# Redesigning a minibinder for GrpE

A lone aspartate sits among the lysines and arginines of a mostly helical site on GrpE, a nucleotide exchange factor from Cyanobacteriota. Nearby, leucines and valines offer a nonpolar surface to a 65-residue minibinder.

The target sequence: MWNWLKELFQKPPANDEHKKVLDLEREIQNFRLELTERDQLIDQLKQQLEQQRTSESNNISSAVGNQIEQLLTDTAAPVTQLLTQAHLLEAGKPVQAKDVLLVAKRLIRTLEDNGLTIVSQVGETVSFDSNLHEPLSTSTVITQGTEVVVRFAGISYQGKVIRKAGVEVST

The starting binder: MRERYRELLELLIRAMESGSEEDFDAFRDEAEEILDEEDDLSDEFWQIMMLFLLYQFNVPPGRRR

All structures and binding outcomes here come from computation, and none has been measured.

The binder meets GrpE with its second and third helices and the adjoining loops. Each candidate makes one or more replacements in the reference, the best binder so far, and is compared with it.

## 1. Q56→R

Binder Q56, in helix 3, hydrogen-bonds to the target's aspartate, D99, and to the backbone of target P94. With arginine here, predicted affinity falls sharply.

The candidate cannot be placed on GrpE with confidence. Arginine could in principle pair with D99, but it may be too long to reproduce glutamine's two bonds.

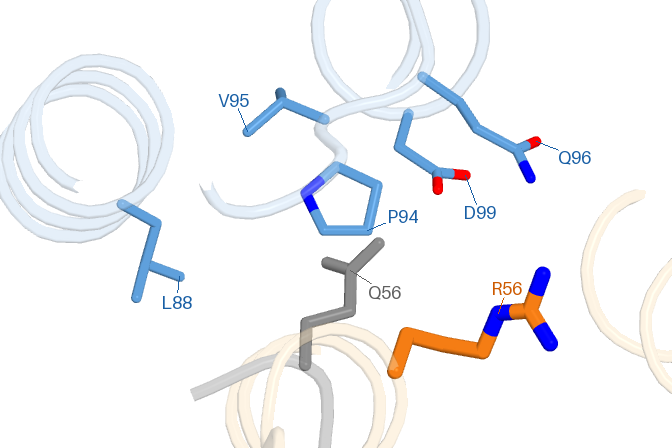
Q56→R near target L88, P94, V95, Q96 and D99, with the old side chain in gray, the new one in orange and target residues in blue. Only one of the repeated predictions is pictured each time, with dashes for its possible hydrogen bonds; the text goes by what most predictions agree on, which may be fewer bonds.

## 2. F52→V

The ring of binder F52 rests against target D99. Exchanging it for valine leaves predicted affinity about the same, and the starting design remains the reference.

Valine makes no lasting contact with GrpE. New packing elsewhere, including binder M49 against target L102, may compensate.

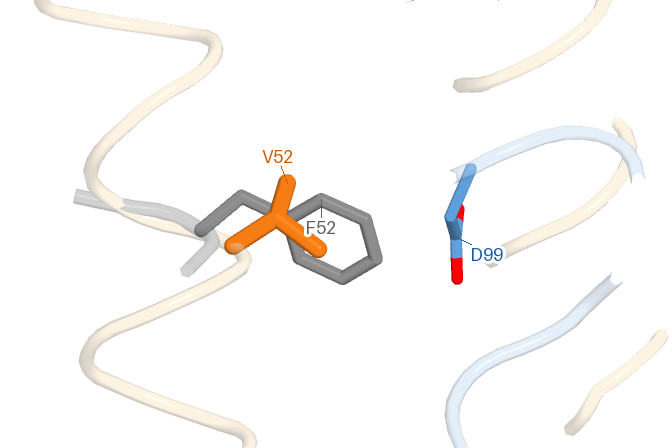
F52→V beside target D99.

## 3. Q56→T

This candidate puts threonine in place of the glutamine that links target P94 and D99. It is predicted to bind far more weakly.

Again, no reliable binding arrangement emerges. Threonine is polar but probably too short to span both partners. Taken with arginine, it suggests that this position needs a particular reach.

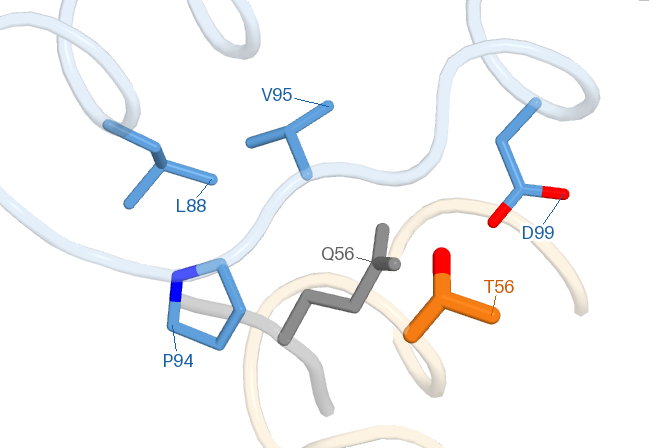
Q56→T with target L88, P94, V95 and D99.

## 4. D25→N

Binder D25, in helix 2, only grazes target Q96. Predicted affinity decreases when it becomes asparagine.

The candidate's placement is uncertain, and so faint an original contact explains little. Losing a negative charge may reduce attraction to this positively charged site.

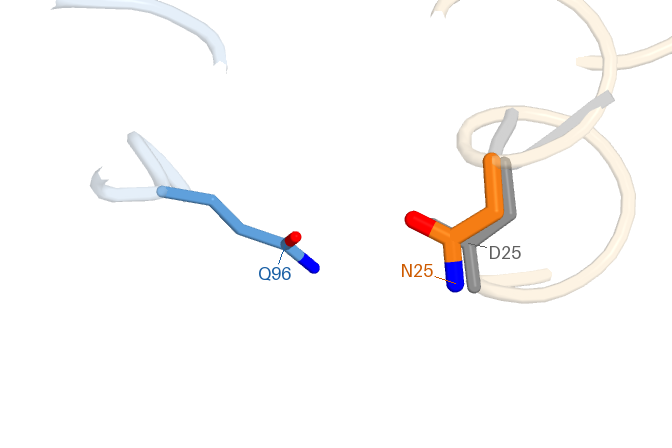
D25→N near target Q96, with the candidate overlaid on the reference's pose.

## 5. F45→W

Binder F45, in helix 3, has no consistent contact with GrpE. Tryptophan here is predicted to stabilize the complex, and this candidate becomes the reference.

The larger ring reaches target L102 and R106, while binder R28 and A31 also settle against L102. The benefit likely comes from covering that leucine and the nonpolar stem of the target arginine.

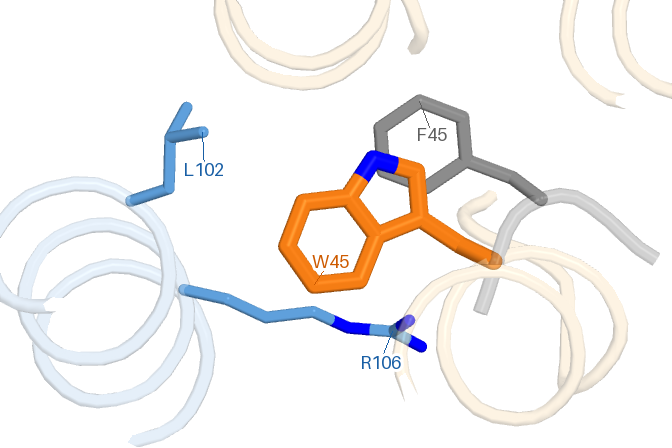
F45→W with target L102 and R106.

## 6. E38→S

Binder E38, in the loop after helix 2, hydrogen-bonds through its backbone to target R109. The serine version is predicted to bind more weakly.

The backbone bond survives, so direct contacts do not explain the decline. As with D25→N, the cost may lie in removing negative charge near a basic surface.

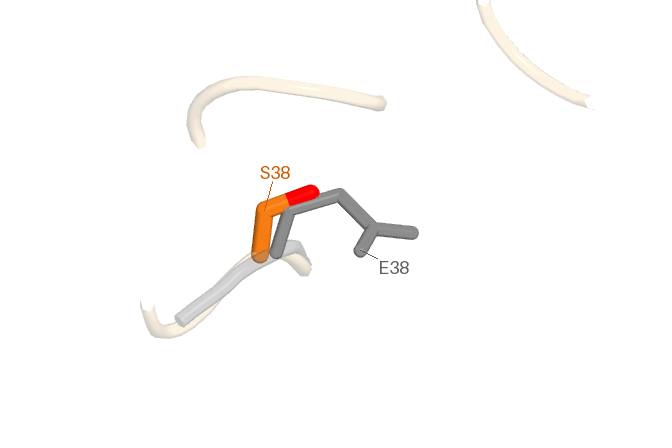
E38→S, with no target residue close enough to be drawn.

## 7. W46→D

Binder W46 lies against target A77, P78, Q81 and R106, and its backbone bonds to Q81. With aspartate in its place, predicted affinity rises. The new reference carries both F45→W and W46→D.

D46 keeps the A77 contact and the Q81 bond, and forms a salt bridge with R106. Charge pairing apparently suits this spot better than bulk. Meanwhile, target K98 switches its salt bridge from binder D29 to D25.

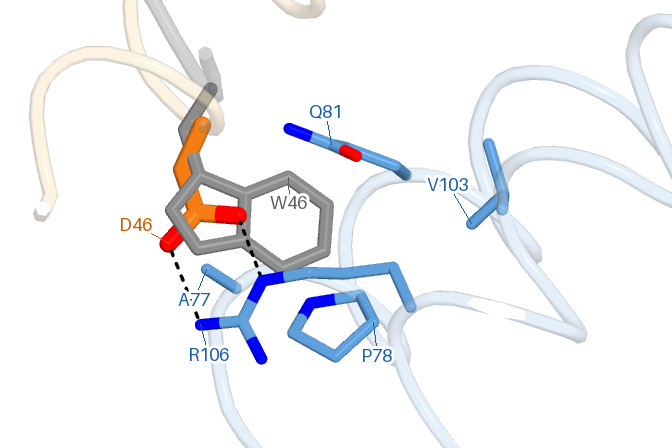
W46→D among target A77, P78, Q81, V103 and R106.

## 8. E44→A

Binder E44, in helix 3, has no regular partner on GrpE. Trimming it to alanine makes little difference to predicted affinity, and the replacement is not kept.

Alanine does not engage the target either. It seems that the value of a negative charge depends on where it sits.

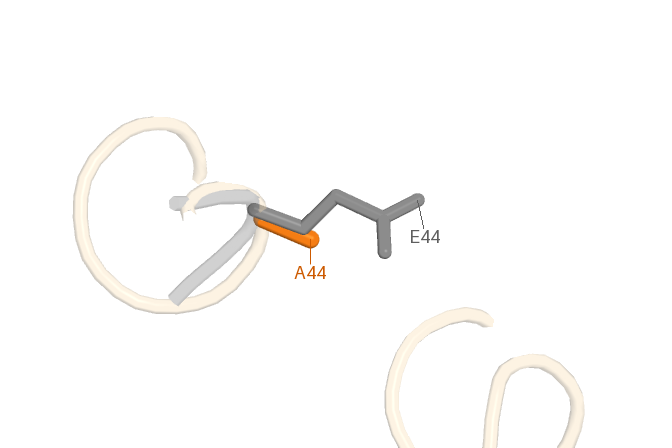
E44→A, with no target residue near enough to show.

## 9. F52→M

Methionine now replaces the binder ring that leans on target D99. The change is predicted to destabilize the complex greatly.

M52 has no persistent target contact, and the binder loses its links from E21 to target Q96 and from D25 to target K98, although other salt bridges form. Valine also gave up the D99 contact, at no clear cost in an earlier reference, so that loss alone is an unlikely cause. Flexible methionine may instead disturb how the helices sit.

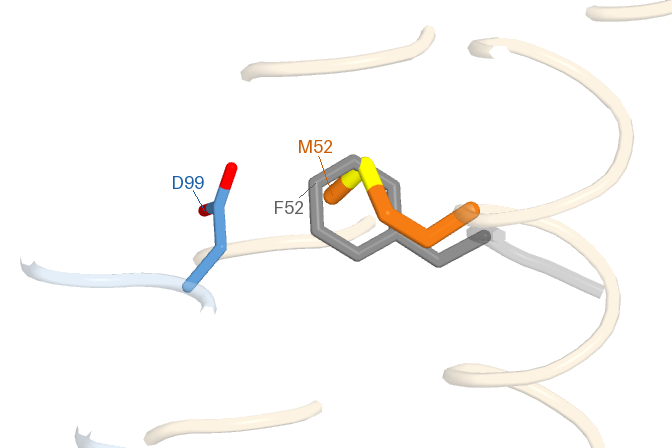
F52→M beside target D99.

## 10. D39→L

In the binder loop, D39 makes a backbone hydrogen bond to target R109. Predicted affinity holds roughly steady with leucine, and the reference stays as it is.

L39 makes the same bond, which needs no particular side chain. Charge appears less important here than at neighbouring E38.

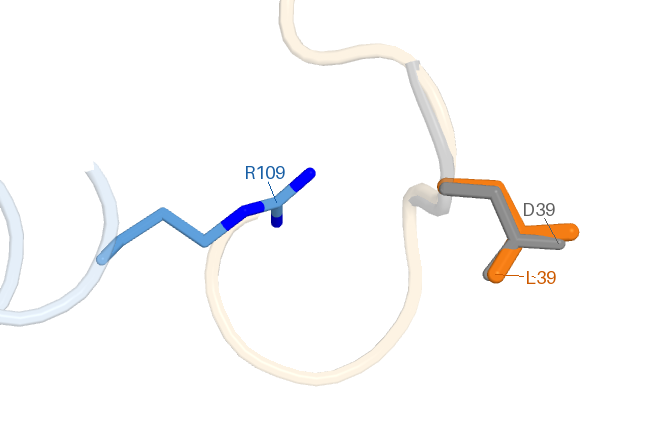
D39→L next to target R109.

## 11. Q56→N/F57→L/R64→Y

Binder Q56 bonds to target P94 and D99. Binder F57 touches target T84, H87 and L88 and bonds through its backbone to K93, while binder R64 rests on target G92 and P94. With all three replaced, predicted affinity falls steeply.

There is no dependable model of the new contacts, and no single replacement can be blamed. Still, asparagine is one carbon shorter than glutamine, and the earlier results at position 56 make it a plausible cause.

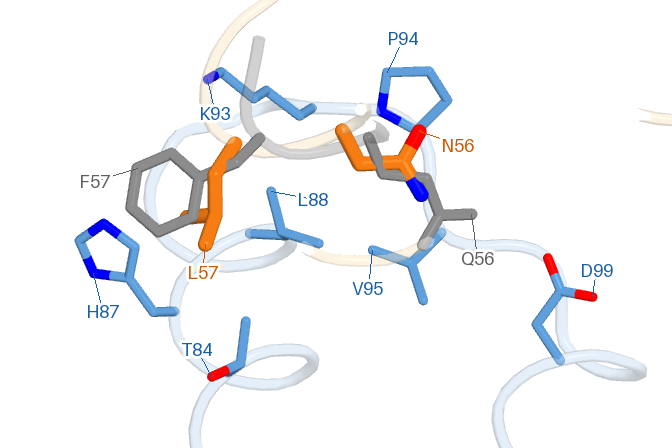
Q56→N and F57→L with target T84, H87, L88, K93, P94, V95 and D99.

## 12. L35→E

Binder L35, in helix 2, nestles against target K105 and R106, with a backbone bond to R109. The glutamate candidate is predicted to bind much more weakly.

E35 retains the K105 contact and the R109 bond, and hydrogen-bonds to the backbone of R106 instead of packing against that residue. Lysine and arginine have long hydrocarbon stems, and leucine probably covers these without the cost of partly burying a charge.

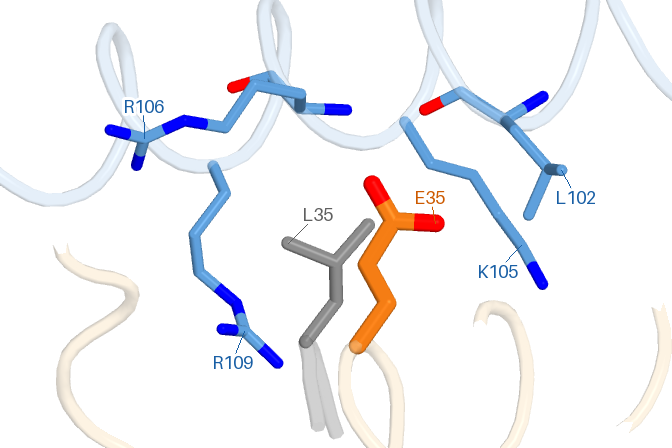
L35→E among target L102, K105, R106 and R109.

## 13. L53→Y/V59→T/R64→A

Binder L53 touches target Q81 and Q85, V59 meets target K93 and P94, and R64 lies on target G92 and P94. Together, the replacements leave predicted affinity essentially unchanged, and none is carried forward.

Y53 adds a hydrogen bond to Q81 and reaches target T84 and L88. T59 preserves valine's contacts, while A64 loses arginine's. Gains and losses may cancel.

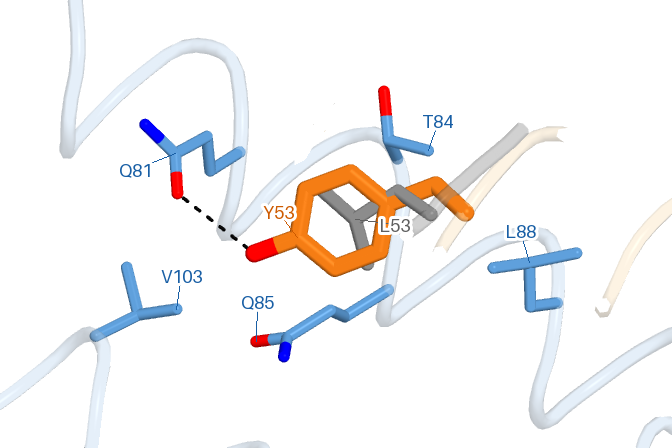
L53→Y with target Q81, T84, Q85, L88 and V103.

## 14. M49→V/L53→Y/R64→L

Binder M49 reaches target Q81, L102 and V103. It changes along with L53, which touches target Q81 and Q85, and R64, which touches target G92 and P94. Predicted affinity decreases by a wide margin.

V49 merely brushes Q81, Y53 contacts target Q81, T84 and Q85, and L64 has no stable partner. Candidate 13 tolerates Y53 and the loss of R64, so suspicion falls on a gap left at position 49, though that replacement is not tested alone.

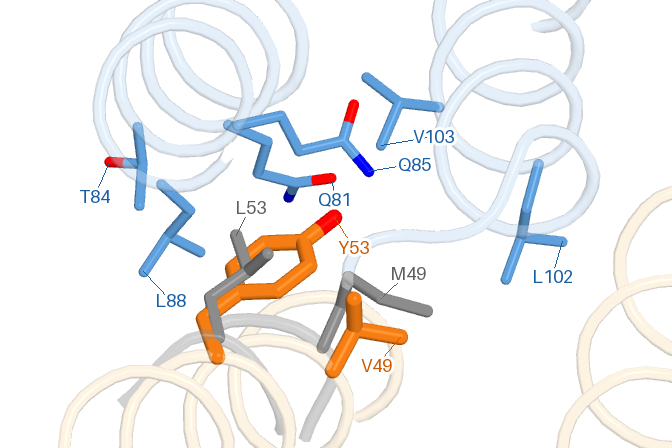
M49→V and L53→Y with target Q81, T84, Q85, L88, L102 and V103.

## 15. R28→Q/I34→E/V59→Q

Binder R28 forms a salt bridge with target D99 while lying against the like-charged K98. Binder I34 skims target R109, and V59 meets target K93 and P94. This combination is predicted to destabilize the complex substantially.

Q28 offers D99 only a hydrogen bond, E34 makes no lasting contact, and Q59 keeps valine's interactions. The bridge from binder D25 to target K98 gives way to one from D29. Weaker pairing with D99 may contribute, but the three effects cannot be separated.

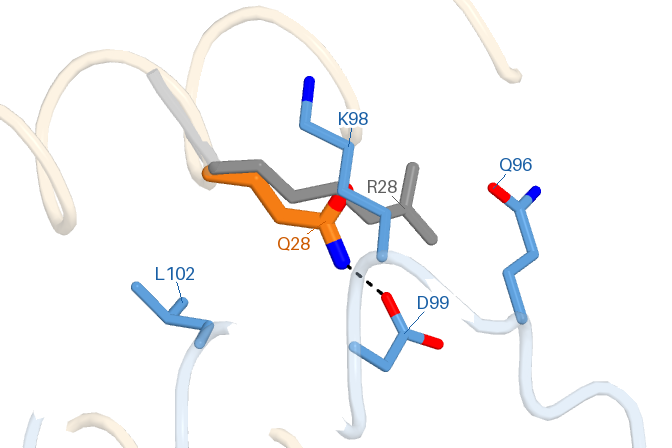
R28→Q near target Q96, K98, D99 and L102.

## 16. E32→H/M49→F/F57→A

Binder E32 touches target L102 and forms a salt bridge with K105. Binder M49 sits against target Q81, L102 and V103, and F57 against target T84, H87 and L88. The candidate is predicted to bind more tightly and becomes the reference.

H32 keeps the packing and hydrogen-bonds to K105. F49 meets the same residues as methionine, while A57 retains only the backbone bond to target K93. A rigid ring at 49 may fill the space by L102 and V103 better, which would fit candidate 14, but the gain belongs to all three replacements together.

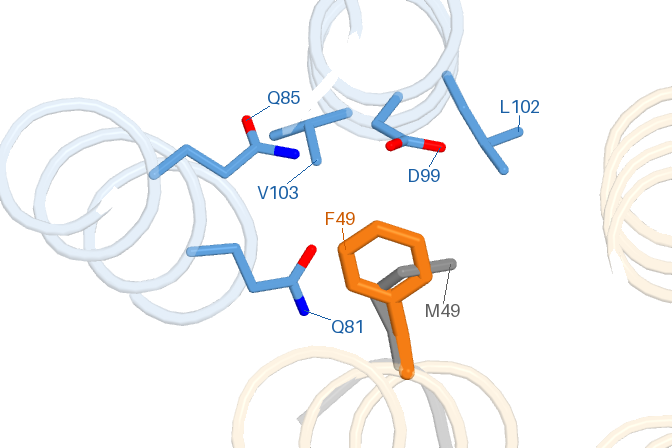
M49→F among target Q81, Q85, D99, L102 and V103.

## What GrpE wants from a binder

The best design overall is candidate 16: MRERYRELLELLIRAMESGSEEDFDAFRDEAHEILDEEDDLSDEWDQIFMLFLLYQANVPPGRRR

It carries E32→H/F45→W/W46→D/M49→F/F57→A and is predicted to bind far more tightly than the starting binder, with a confidently modelled interface.

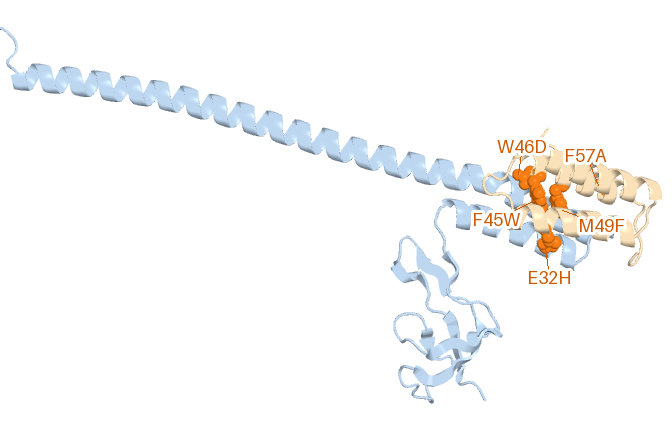
The final complex, with the target in pale blue, the binder in pale orange and side chains that differ from the start as orange spheres.

The predictions favor glutamine at binder position 56, linking target D99 to the P94 backbone, with binder R28 supplying a salt bridge to the same aspartate. Around target L102, V103 and the stems of K105 and R106, they favor substantial nonpolar side chains: leucine at 35, tryptophan at 45 and probably phenylalanine at 49.

They also favor well-placed negative charge: aspartate at binder position 46 to meet target R106, and acidic residues at 25 and 38. Positions 39 and 44 look more forgiving, and the ring at 57 is dispensable in the final combination.

The changes to avoid, on these predictions, are replacing Q56, putting glutamate at 35 or methionine at 52, neutralizing D25 or E38, and probably shrinking the side chain at 49.